Side-chain replacements in a minibinder against a BlaI/MecI/CopY family regulator

The target was a BlaI/MecI/CopY family transcriptional regulator from Eubacteriales.

Target sequence: MERKKTRLNESEMKVMQIIWNAGHPITGQQVLGQITEQYKGSWHPRTIYPLMRKLSEKGMIRDVGSARVGKVYARQFLPAISRPEYMALRIMETLPEAELPQFLSYFSY

Starting binder sequence: MTPAEAVKELIDRAGSEFPGEYSPSDLLKIAVAVLERIRERGPDSVPDERVDAALDRARRLAAEREREARQ

Modelled complex:
């Protein structure tokens, strides 16, 4: 089911936080650098690139071209789903239809 | 309960991977996204016009909070 495939584990979520916060297209090396600074853990290219591939397969990020990084070109990524959109997906999993009238009432004039 | 507080309760219930504090502006952007998904689903429990009214309200509140955050 497509919704189950968009659910993120802890490492995937940390990568997404870096990508959502970047505000520009970002490479795997930039993700590695930033995630290492923000989160403790064993962050290596061997972990980062498979995580980013999985996120792309889940439709969370999209390839938006290449940029020159030193002597090579590297793929750049943007979020395919915004942070609010992802959170809404998760909220909708736990918000039963019976509670919708009450939730809507908080937005009454 | 304010609209932003209502969304914060839903985030806490969902067990989100988003720890920490959310500004009122952030919470209202999430509210808009939730209401958009409710509208898309078209539940029998609420009329479409009620969802549309709530969505309009949420969008206005989000715009207000964004302006306040920039001051």
């Amino acid at each position: 089911m497509e919704r189950k495939k968009t659910r993120l584990n802890e490492s995937e979520m940390k990568v997404m936080q870096i990508i959502w916060n970047a505000g520009h297209p970002i490479t795997g090396q930039q993700v590695l650098g930033q995630i290492t600074e923000q989160y403790k853990g064993s962050w290596h290219p061997r972990t980062i690139y498979p995580l980013m591939r999985k996120l792309s397969e889940k439709g969370m990020i999209r390839d938006v071209g290449s940029a020159r990084v030193g002597k090579v070109y590297a793929r750049q990524f943007l979020p395919a789903i915004s942070r609010p959109e992802y959170m809404a997906l998760r909220i909708m999993e736990t918000l039963p239809e019976a509670e919708l009238p009450q939730f809507l009432s908080y937005f009454s004039y | 309960m304010t609209p932003a507080e209502a969304v914060k309760e839903l985030i806490d219930r969902a067990g989100s991977e988003f720890p920490g504090e959310y500004s009122p502006s952030d919470l209202l952007k999430i509210a808009v996204a939730v209401l958009e998904r409710i509208r898309e689903r078209g539940p029998d429990s609420v009329p479409d016009e009620r969802v549309d009214a709530a969505l309009d309200r949420a969008r206005r509140l989000a715009a207000e909070r964004e302006r306040e955050a920039r001051q």

All structures and binding effects described here were predicted by computation, and none were measured.

The first round made the replacement Ala58Val in the binder's third helix, where the alanine rested against the target's Phe107. Owing to this replacement, the complex was predicted to weaken, and the starting design remained the current lead. Valine still met Phe107, and the binder's Arg57 gained hydrogen bonds to the target backbone, but its Val7 and Leu35 lost contact with the target's Phe103. A branched side chain may have been too bulky here, nudging the helices out of place.

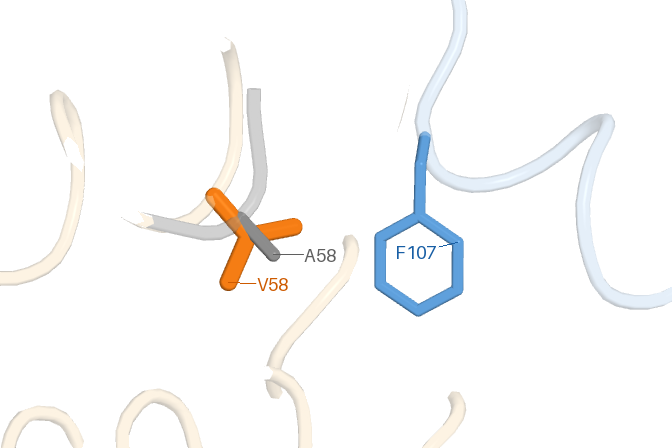
Ala58Val beside the target's Phe107, with the old side chain in gray, the new one in orange and target residues in blue. These views use one predicted model apiece and draw its polar contacts as dashes; some don't hold up in repeat predictions, and the text doesn't count them.

Round two tried Leu35Gln in the second helix, where the leucine lay against the target's Phe103 and Phe107. The prediction was that this would render the binder far less potent than the current lead. The variant could not be placed reliably on the target, so its contacts were unknown. A polar amide between two aromatic rings would probably pay the cost of shedding water without finding a hydrogen-bonding partner.

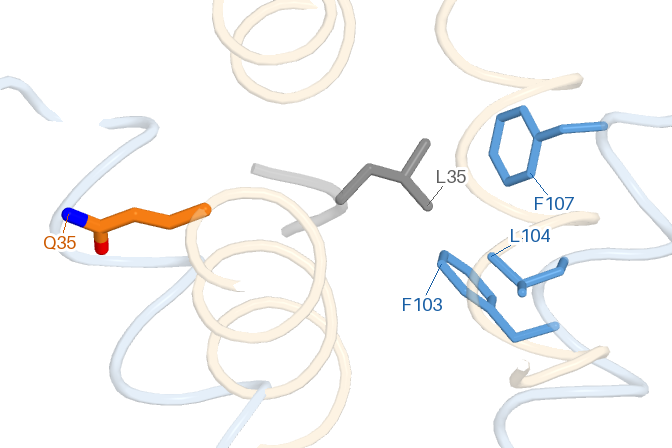
Leu35Gln, laid onto the earlier design's pose, with the target's Phe103, Leu104 and Phe107.

Round three combined Ala14Ser in the first helix with Lys29Arg in the second. The alanine had grazed the target's Arg90, Ile91 and Thr94, and the lysine had brushed Pro84. Set against the current lead, the variant was indistinguishable in predicted binding and was not kept. Ser14 made no consistent contact, while Arg29 only skimmed Pro84. Both replacements were conservative and sat at lightly engaged positions, which probably explained the lack of effect.

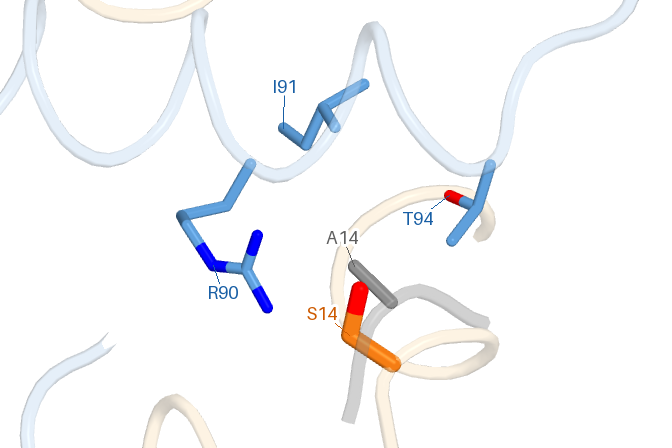
Ala14Ser with the target's Arg90, Ile91 and Thr94.

Round four tested Arg50Met in the third helix. The arginine had donated a hydrogen bond to the backbone of the target's Pro101 and leaned on Leu104. Carrying methionine, the modelled complex appeared as stable as the current lead, which stayed in place. Met50 gave up the hydrogen bond and lay against both Pro101 and Leu104. Either the nonpolar contact made up for the loss, or the bond had been worth little.

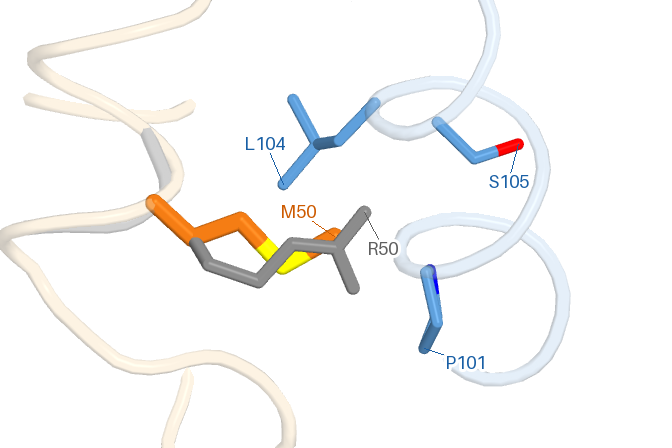
Arg50Met with the target's Pro101, Leu104 and Ser105.

Round five paired Tyr22Asn, in the loop after the first helix, with Ala54Leu in the third helix. The tyrosine had touched the target's Met87, and the alanine had only just reached Leu104 and Phe107. Versus the current lead, the pair was predicted to bind worse. Asn22 formed a hydrogen bond to the target's Arg83, and Leu54 settled against Leu104 and Phe107. However, the binder's Leu35 left Phe103, its Asp44 and Ser45 lost backbone hydrogen bonds to Glu97, and its Glu36 came near the like-charged Glu85. The local gains may have come at the expense of the wider fit, though neither replacement could be singled out.

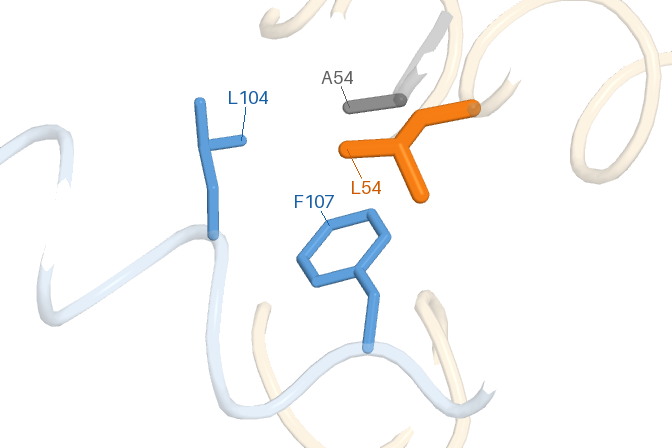
Ala54Leu with the target's Leu104 and Phe107.

Round six introduced Leu10Tyr and Arg57Tyr. In the first helix, Leu10 had nestled among the target's Ile91, Leu95 and Phe103, while in the third, Arg57 had lain along Phe107 and Tyr109. Upon these replacements, the complex was expected to form about as readily as before, and the lead did not change. Tyr10 kept the leucine's partners and added a hydrogen bond to Glu99. Tyr57 kept the arginine's partners and also reached Ser108. Both sites seemed to have room for a ring, but the added contacts brought no net benefit.

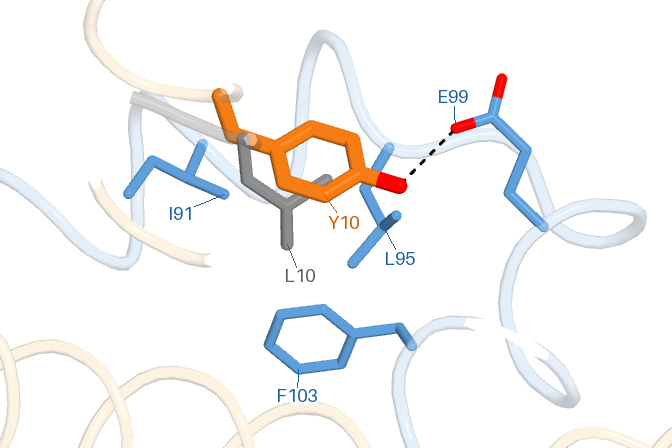
Leu10Tyr with the target's Ile91, Leu95, Glu99 and Phe103.

Round seven joined Met1Glu, at the binder's amino terminus, with Arg50Gln. The methionine had touched the target's Tyr106, and the arginine had engaged Leu104 and the Pro101 backbone. With both replacements, the computed complex held together about as before, so neither was carried forward. Glu1 stayed against Tyr106 and formed a hydrogen bond with it, while Gln50 retained only Leu104. The bond to Pro101 had again disappeared without an evident penalty, suggesting that it was dispensable.

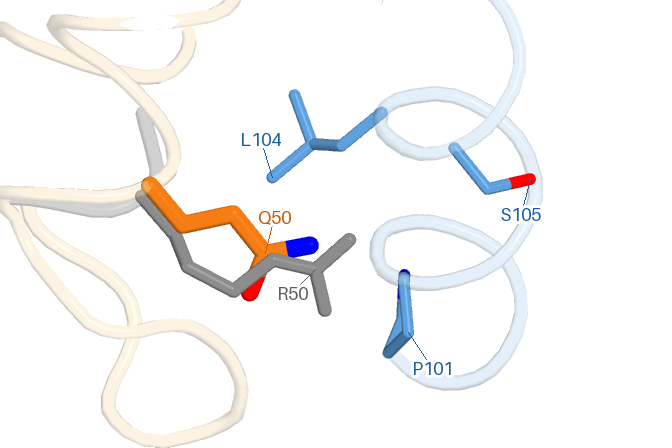
Arg50Gln with the target's Pro101, Leu104 and Ser105.

Round eight placed Ile11Pro and Ala14Tyr in the first helix. The isoleucine had contacted the target's Met87, and the alanine had sat at the fringe of Arg90, Ile91 and Thr94. Together they were predicted to make the binder far less potent than the current lead. Pro11 had no lasting contact with the target. Tyr14 reached Ile91 and Leu95 and made a backbone hydrogen bond with Thr94, but the binder's Leu10 lost Leu95. Proline lacks the amide hydrogen that a helix needs and may have distorted this one, while the large tyrosine may have crowded its neighbor. Their separate effects were not resolved.

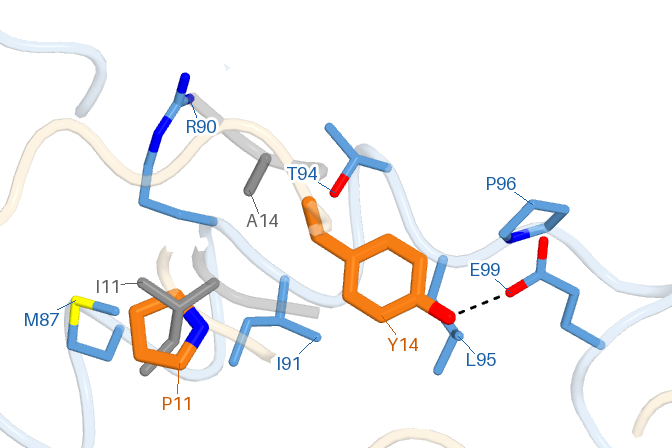
Ile11Pro and Ala14Tyr with the target's Met87, Arg90, Ile91, Thr94, Leu95, Pro96 and Glu99.

Round nine made Phe18Tyr in the loop after the first helix, where the ring touched the target's Met13, Tyr86 and Met87. When this variant was compared with the current lead, its predicted binding was superior, and it became the new lead. Tyr18 kept Met13 and Met87 and exchanged Tyr86 for Arg90, with which it also formed a hydrogen bond. The binder's Glu17 lost its salt bridge to Arg90 and its Tyr22 left Met87, while its Ile11 gained Ile91 and its Pro19 gained Met13 and Lys14. Tyrosine probably suited this partly polar site because it preserved the ring while offering a hydroxyl to the surroundings.

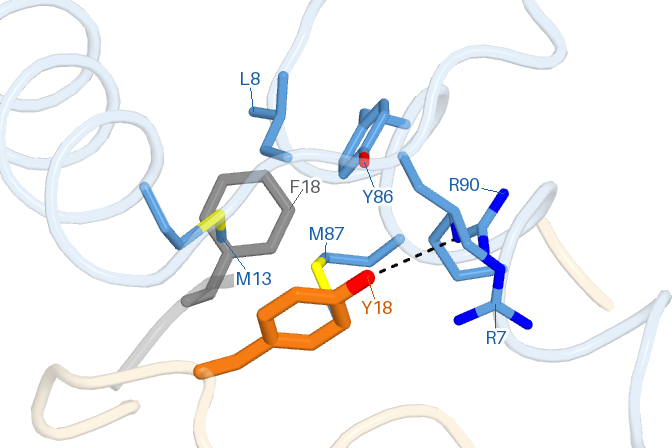
Phe18Tyr, with the old binder laid onto the new pose, near the target's Arg7, Leu8, Met13, Tyr86, Met87 and Arg90.

Round ten, now on the Tyr18 design, combined Glu17Thr with Leu35Gln. The loop glutamate had been in marginal contact with the target's Glu10, and the leucine still lay against Phe103 and Phe107. Carrying both replacements, the modelled complex appeared far less stable than the current lead. No trustworthy binding arrangement emerged. Leu35Gln had done the same alone, so it was the likely cause, and little could be learned about Thr17.

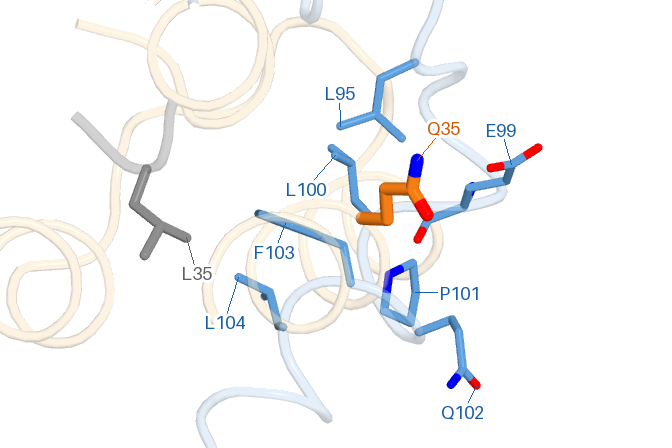
Leu35Gln, laid onto the earlier design's pose, with the target's Leu95 and its stretch from Glu99 to Leu104.

Round eleven tried Pro43Ala in the loop between the second and third helices, where the proline rested on the target's Glu97 and Leu100. The variant was predicted to bind about as well as the current lead and was set aside. Ala43 scarcely reached either residue, and the binder's Val46 also lost Leu100, among other small shifts. Meanwhile its Arg41 gained a salt bridge to Glu97 and its Ser45 met Pro101. The loop seemed able to trade one set of contacts for another.

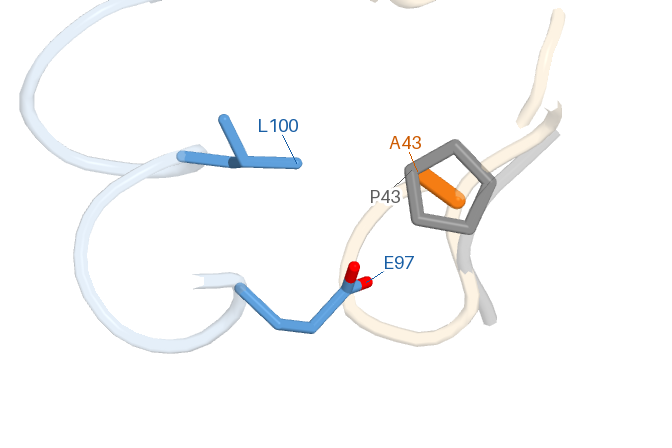
Pro43Ala with the target's Glu97 and Leu100.

Round twelve put Val34Leu and Arg37Glu into the second helix. The valine had fitted against the target's Ala88, Ile91 and Phe103. The arginine had stretched across Ala88, Leu89 and Met92, close to the target's like-charged Arg3. Upon these replacements, the complex was predicted to form far less readily, and no dependable placement of the binder was found. Leucine may have overfilled a snug site. Glutamate should have relieved any repulsion from Arg3, but it offered less nonpolar length and put a negative charge near the target's Glu85. Either replacement, or both, could have been responsible.

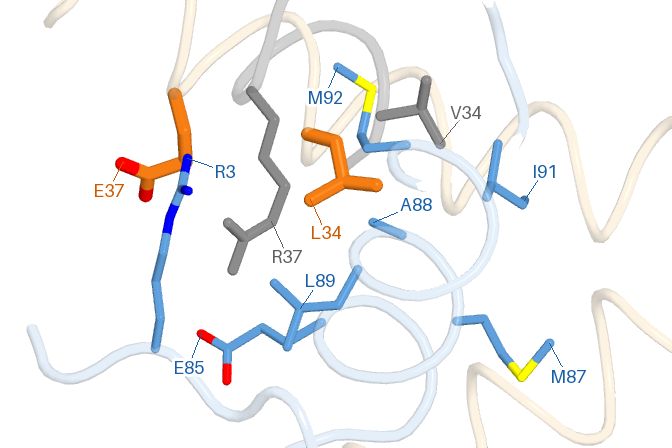
Val34Leu and Arg37Glu, laid onto the earlier design's pose, with the target's Arg3, Glu85, Met87, Ala88, Leu89, Ile91 and Met92.

Round thirteen tested Leu10Arg, at the first-helix position facing the target's Ile91, Leu95 and Phe103. The replacement left the predicted strength of the complex about the same, and the current lead was retained. Arg10 kept those partners, adding a salt bridge to Glu99 and a hydrogen bond to the Thr94 backbone, while the binder's Val7 and Leu35 slipped off Phe103. As with tyrosine earlier, a nonpolar stem could apparently stand in for leucine while a polar tip reached the edge of the patch.

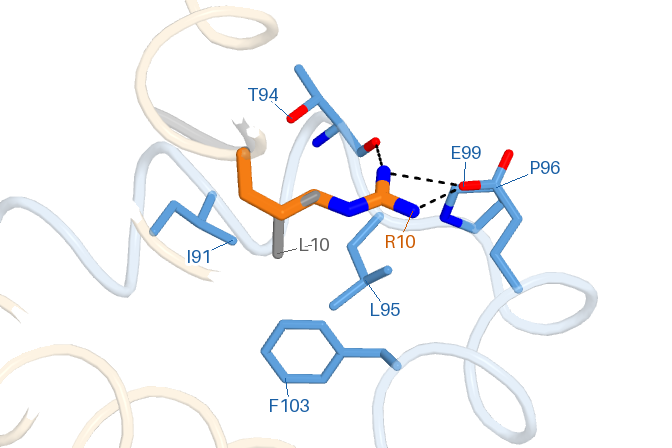
Leu10Arg with the target's Ile91, Thr94, Leu95, Pro96, Glu99 and Phe103.

Round fourteen combined Pro3Leu, at the start of the first helix, with Arg57Glu. Both original residues had touched the target's Phe107, and the arginine had also reached Tyr109. The modelling suggested that the pair would leave the binder less potent than the current lead. Leu3 added Tyr106, but Glu57 kept only Phe107, and the binder's Val7 and Ile11 lost Phe103 and Ile91, respectively. Glutamate may have covered the aromatic surface less well than arginine or tyrosine, or removing the proline may have shifted the first helix.

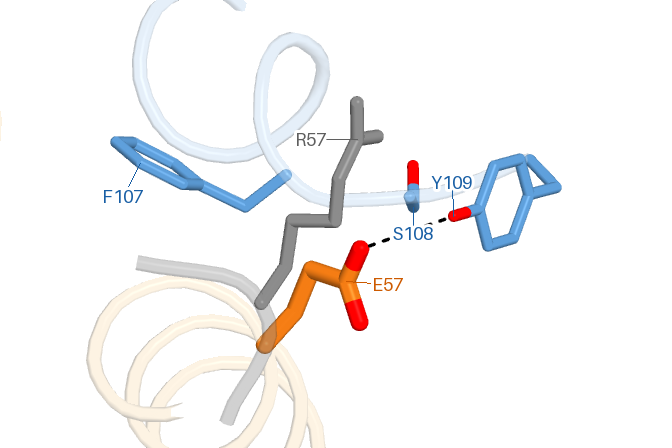
Arg57Glu with the target's Phe107, Ser108 and Tyr109.

Round fifteen made Arg50Tyr, where the arginine touched the target's Pro101 and Leu104 and formed a hydrogen bond to the Pro101 backbone. Beside the current lead, the variant showed no clear difference in predicted binding and was not adopted. Tyr50 made only glancing contact with Leu104. Together with the methionine and glutamine variants, this suggested that position 50 contributed little, whichever of these side chains it held.

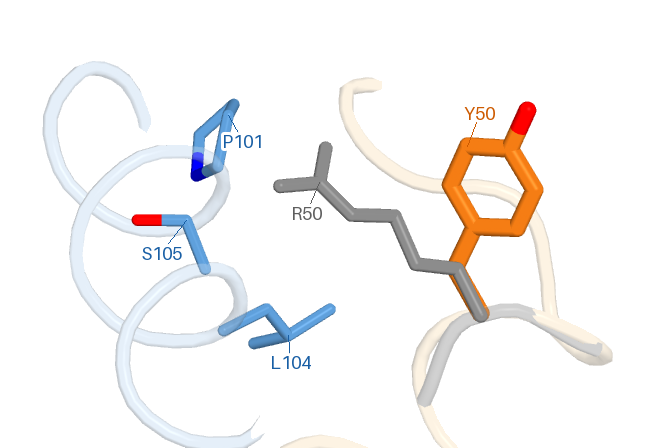
Arg50Tyr with the target's Pro101, Leu104 and Ser105.

Round sixteen paired Pro19Ala, next to Tyr18 in the loop, with Leu61Val in the third helix. The proline had touched the target's Met13 and Lys14 and made a backbone hydrogen bond with Gln17, while the leucine had grazed Phe107. Carrying these replacements, the computed complex appeared more stable than the current lead, and both were kept. Neither new side chain contacted the target consistently, although the binder's Glu17 came to rest against Glu10. The contacts did not explain the gain, and neither replacement could be credited alone.

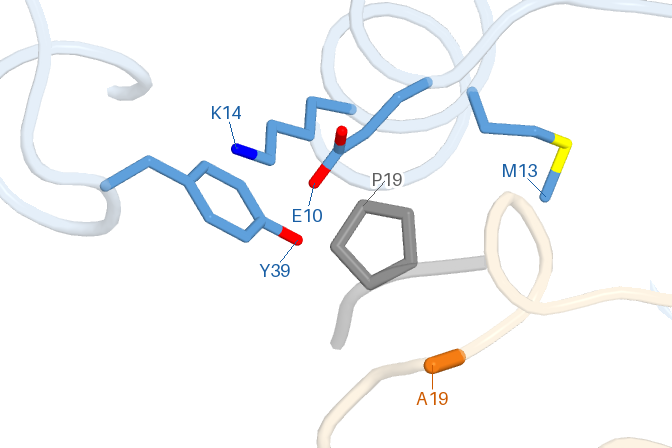
Pro19Ala with the target's Glu10, Met13, Lys14 and Tyr39.

This variant, carrying Phe18Tyr, Pro19Ala and Leu61Val, was the best design overall. It was predicted to bind better than the starting design, and its interface was modelled with confidence.

Final binder sequence: MTPAEAVKELIDRAGSEYAGEYSPSDLLKIAVAVLERIRERGPDSVPDERVDAALDRARRVAAEREREARQ

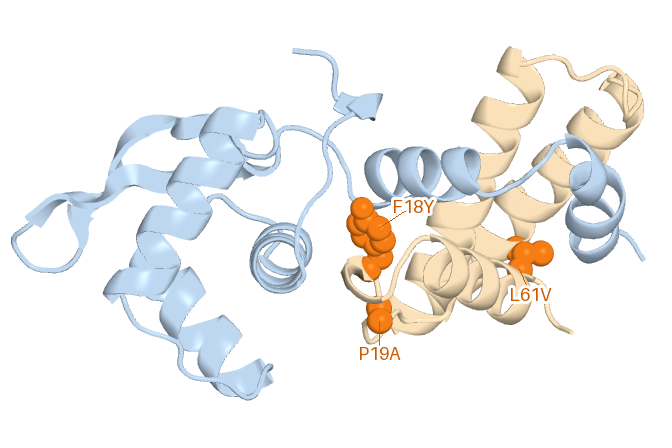
The whole final complex, with the target in pale blue, the binder in pale orange and the side chains that differ from the start as orange spheres.

The predictions favored a binder that covered the target's nonpolar surface, from Met87 to Phe107, with closely fitting side chains. The binder's Val7, Leu10, Ile11, Ile30, Val34, Leu35 and Ile38 carried this interface. Position 35 most clearly needed a nonpolar residue against Phe103 and Phe107, and position 58 did better with alanine than with valine. Position 18 favored tyrosine over phenylalanine beside the target's Met13, Met87 and Arg90, although its hydrogen bond to Arg90 did not persist in the final model. Alanine at 19 and valine at 61 were favored as a pair.

Around that core, the final model placed the binder's Arg13, Asp26 and Arg37 in salt bridges with the target's Glu99, Arg83 and Glu85, respectively. Position 10 accepted a long side chain with a polar tip, and positions 43 and 50 were forgiving, but extra polar contacts often brought no predicted gain. The predictions argued most directly against glutamine at 35. From paired replacements only, they also cautioned against proline within the first helix alongside bulk at 14, a larger residue at 34 with an acid at 37, asparagine at 22 with leucine at 54, and leucine at 3 with an acid at 57.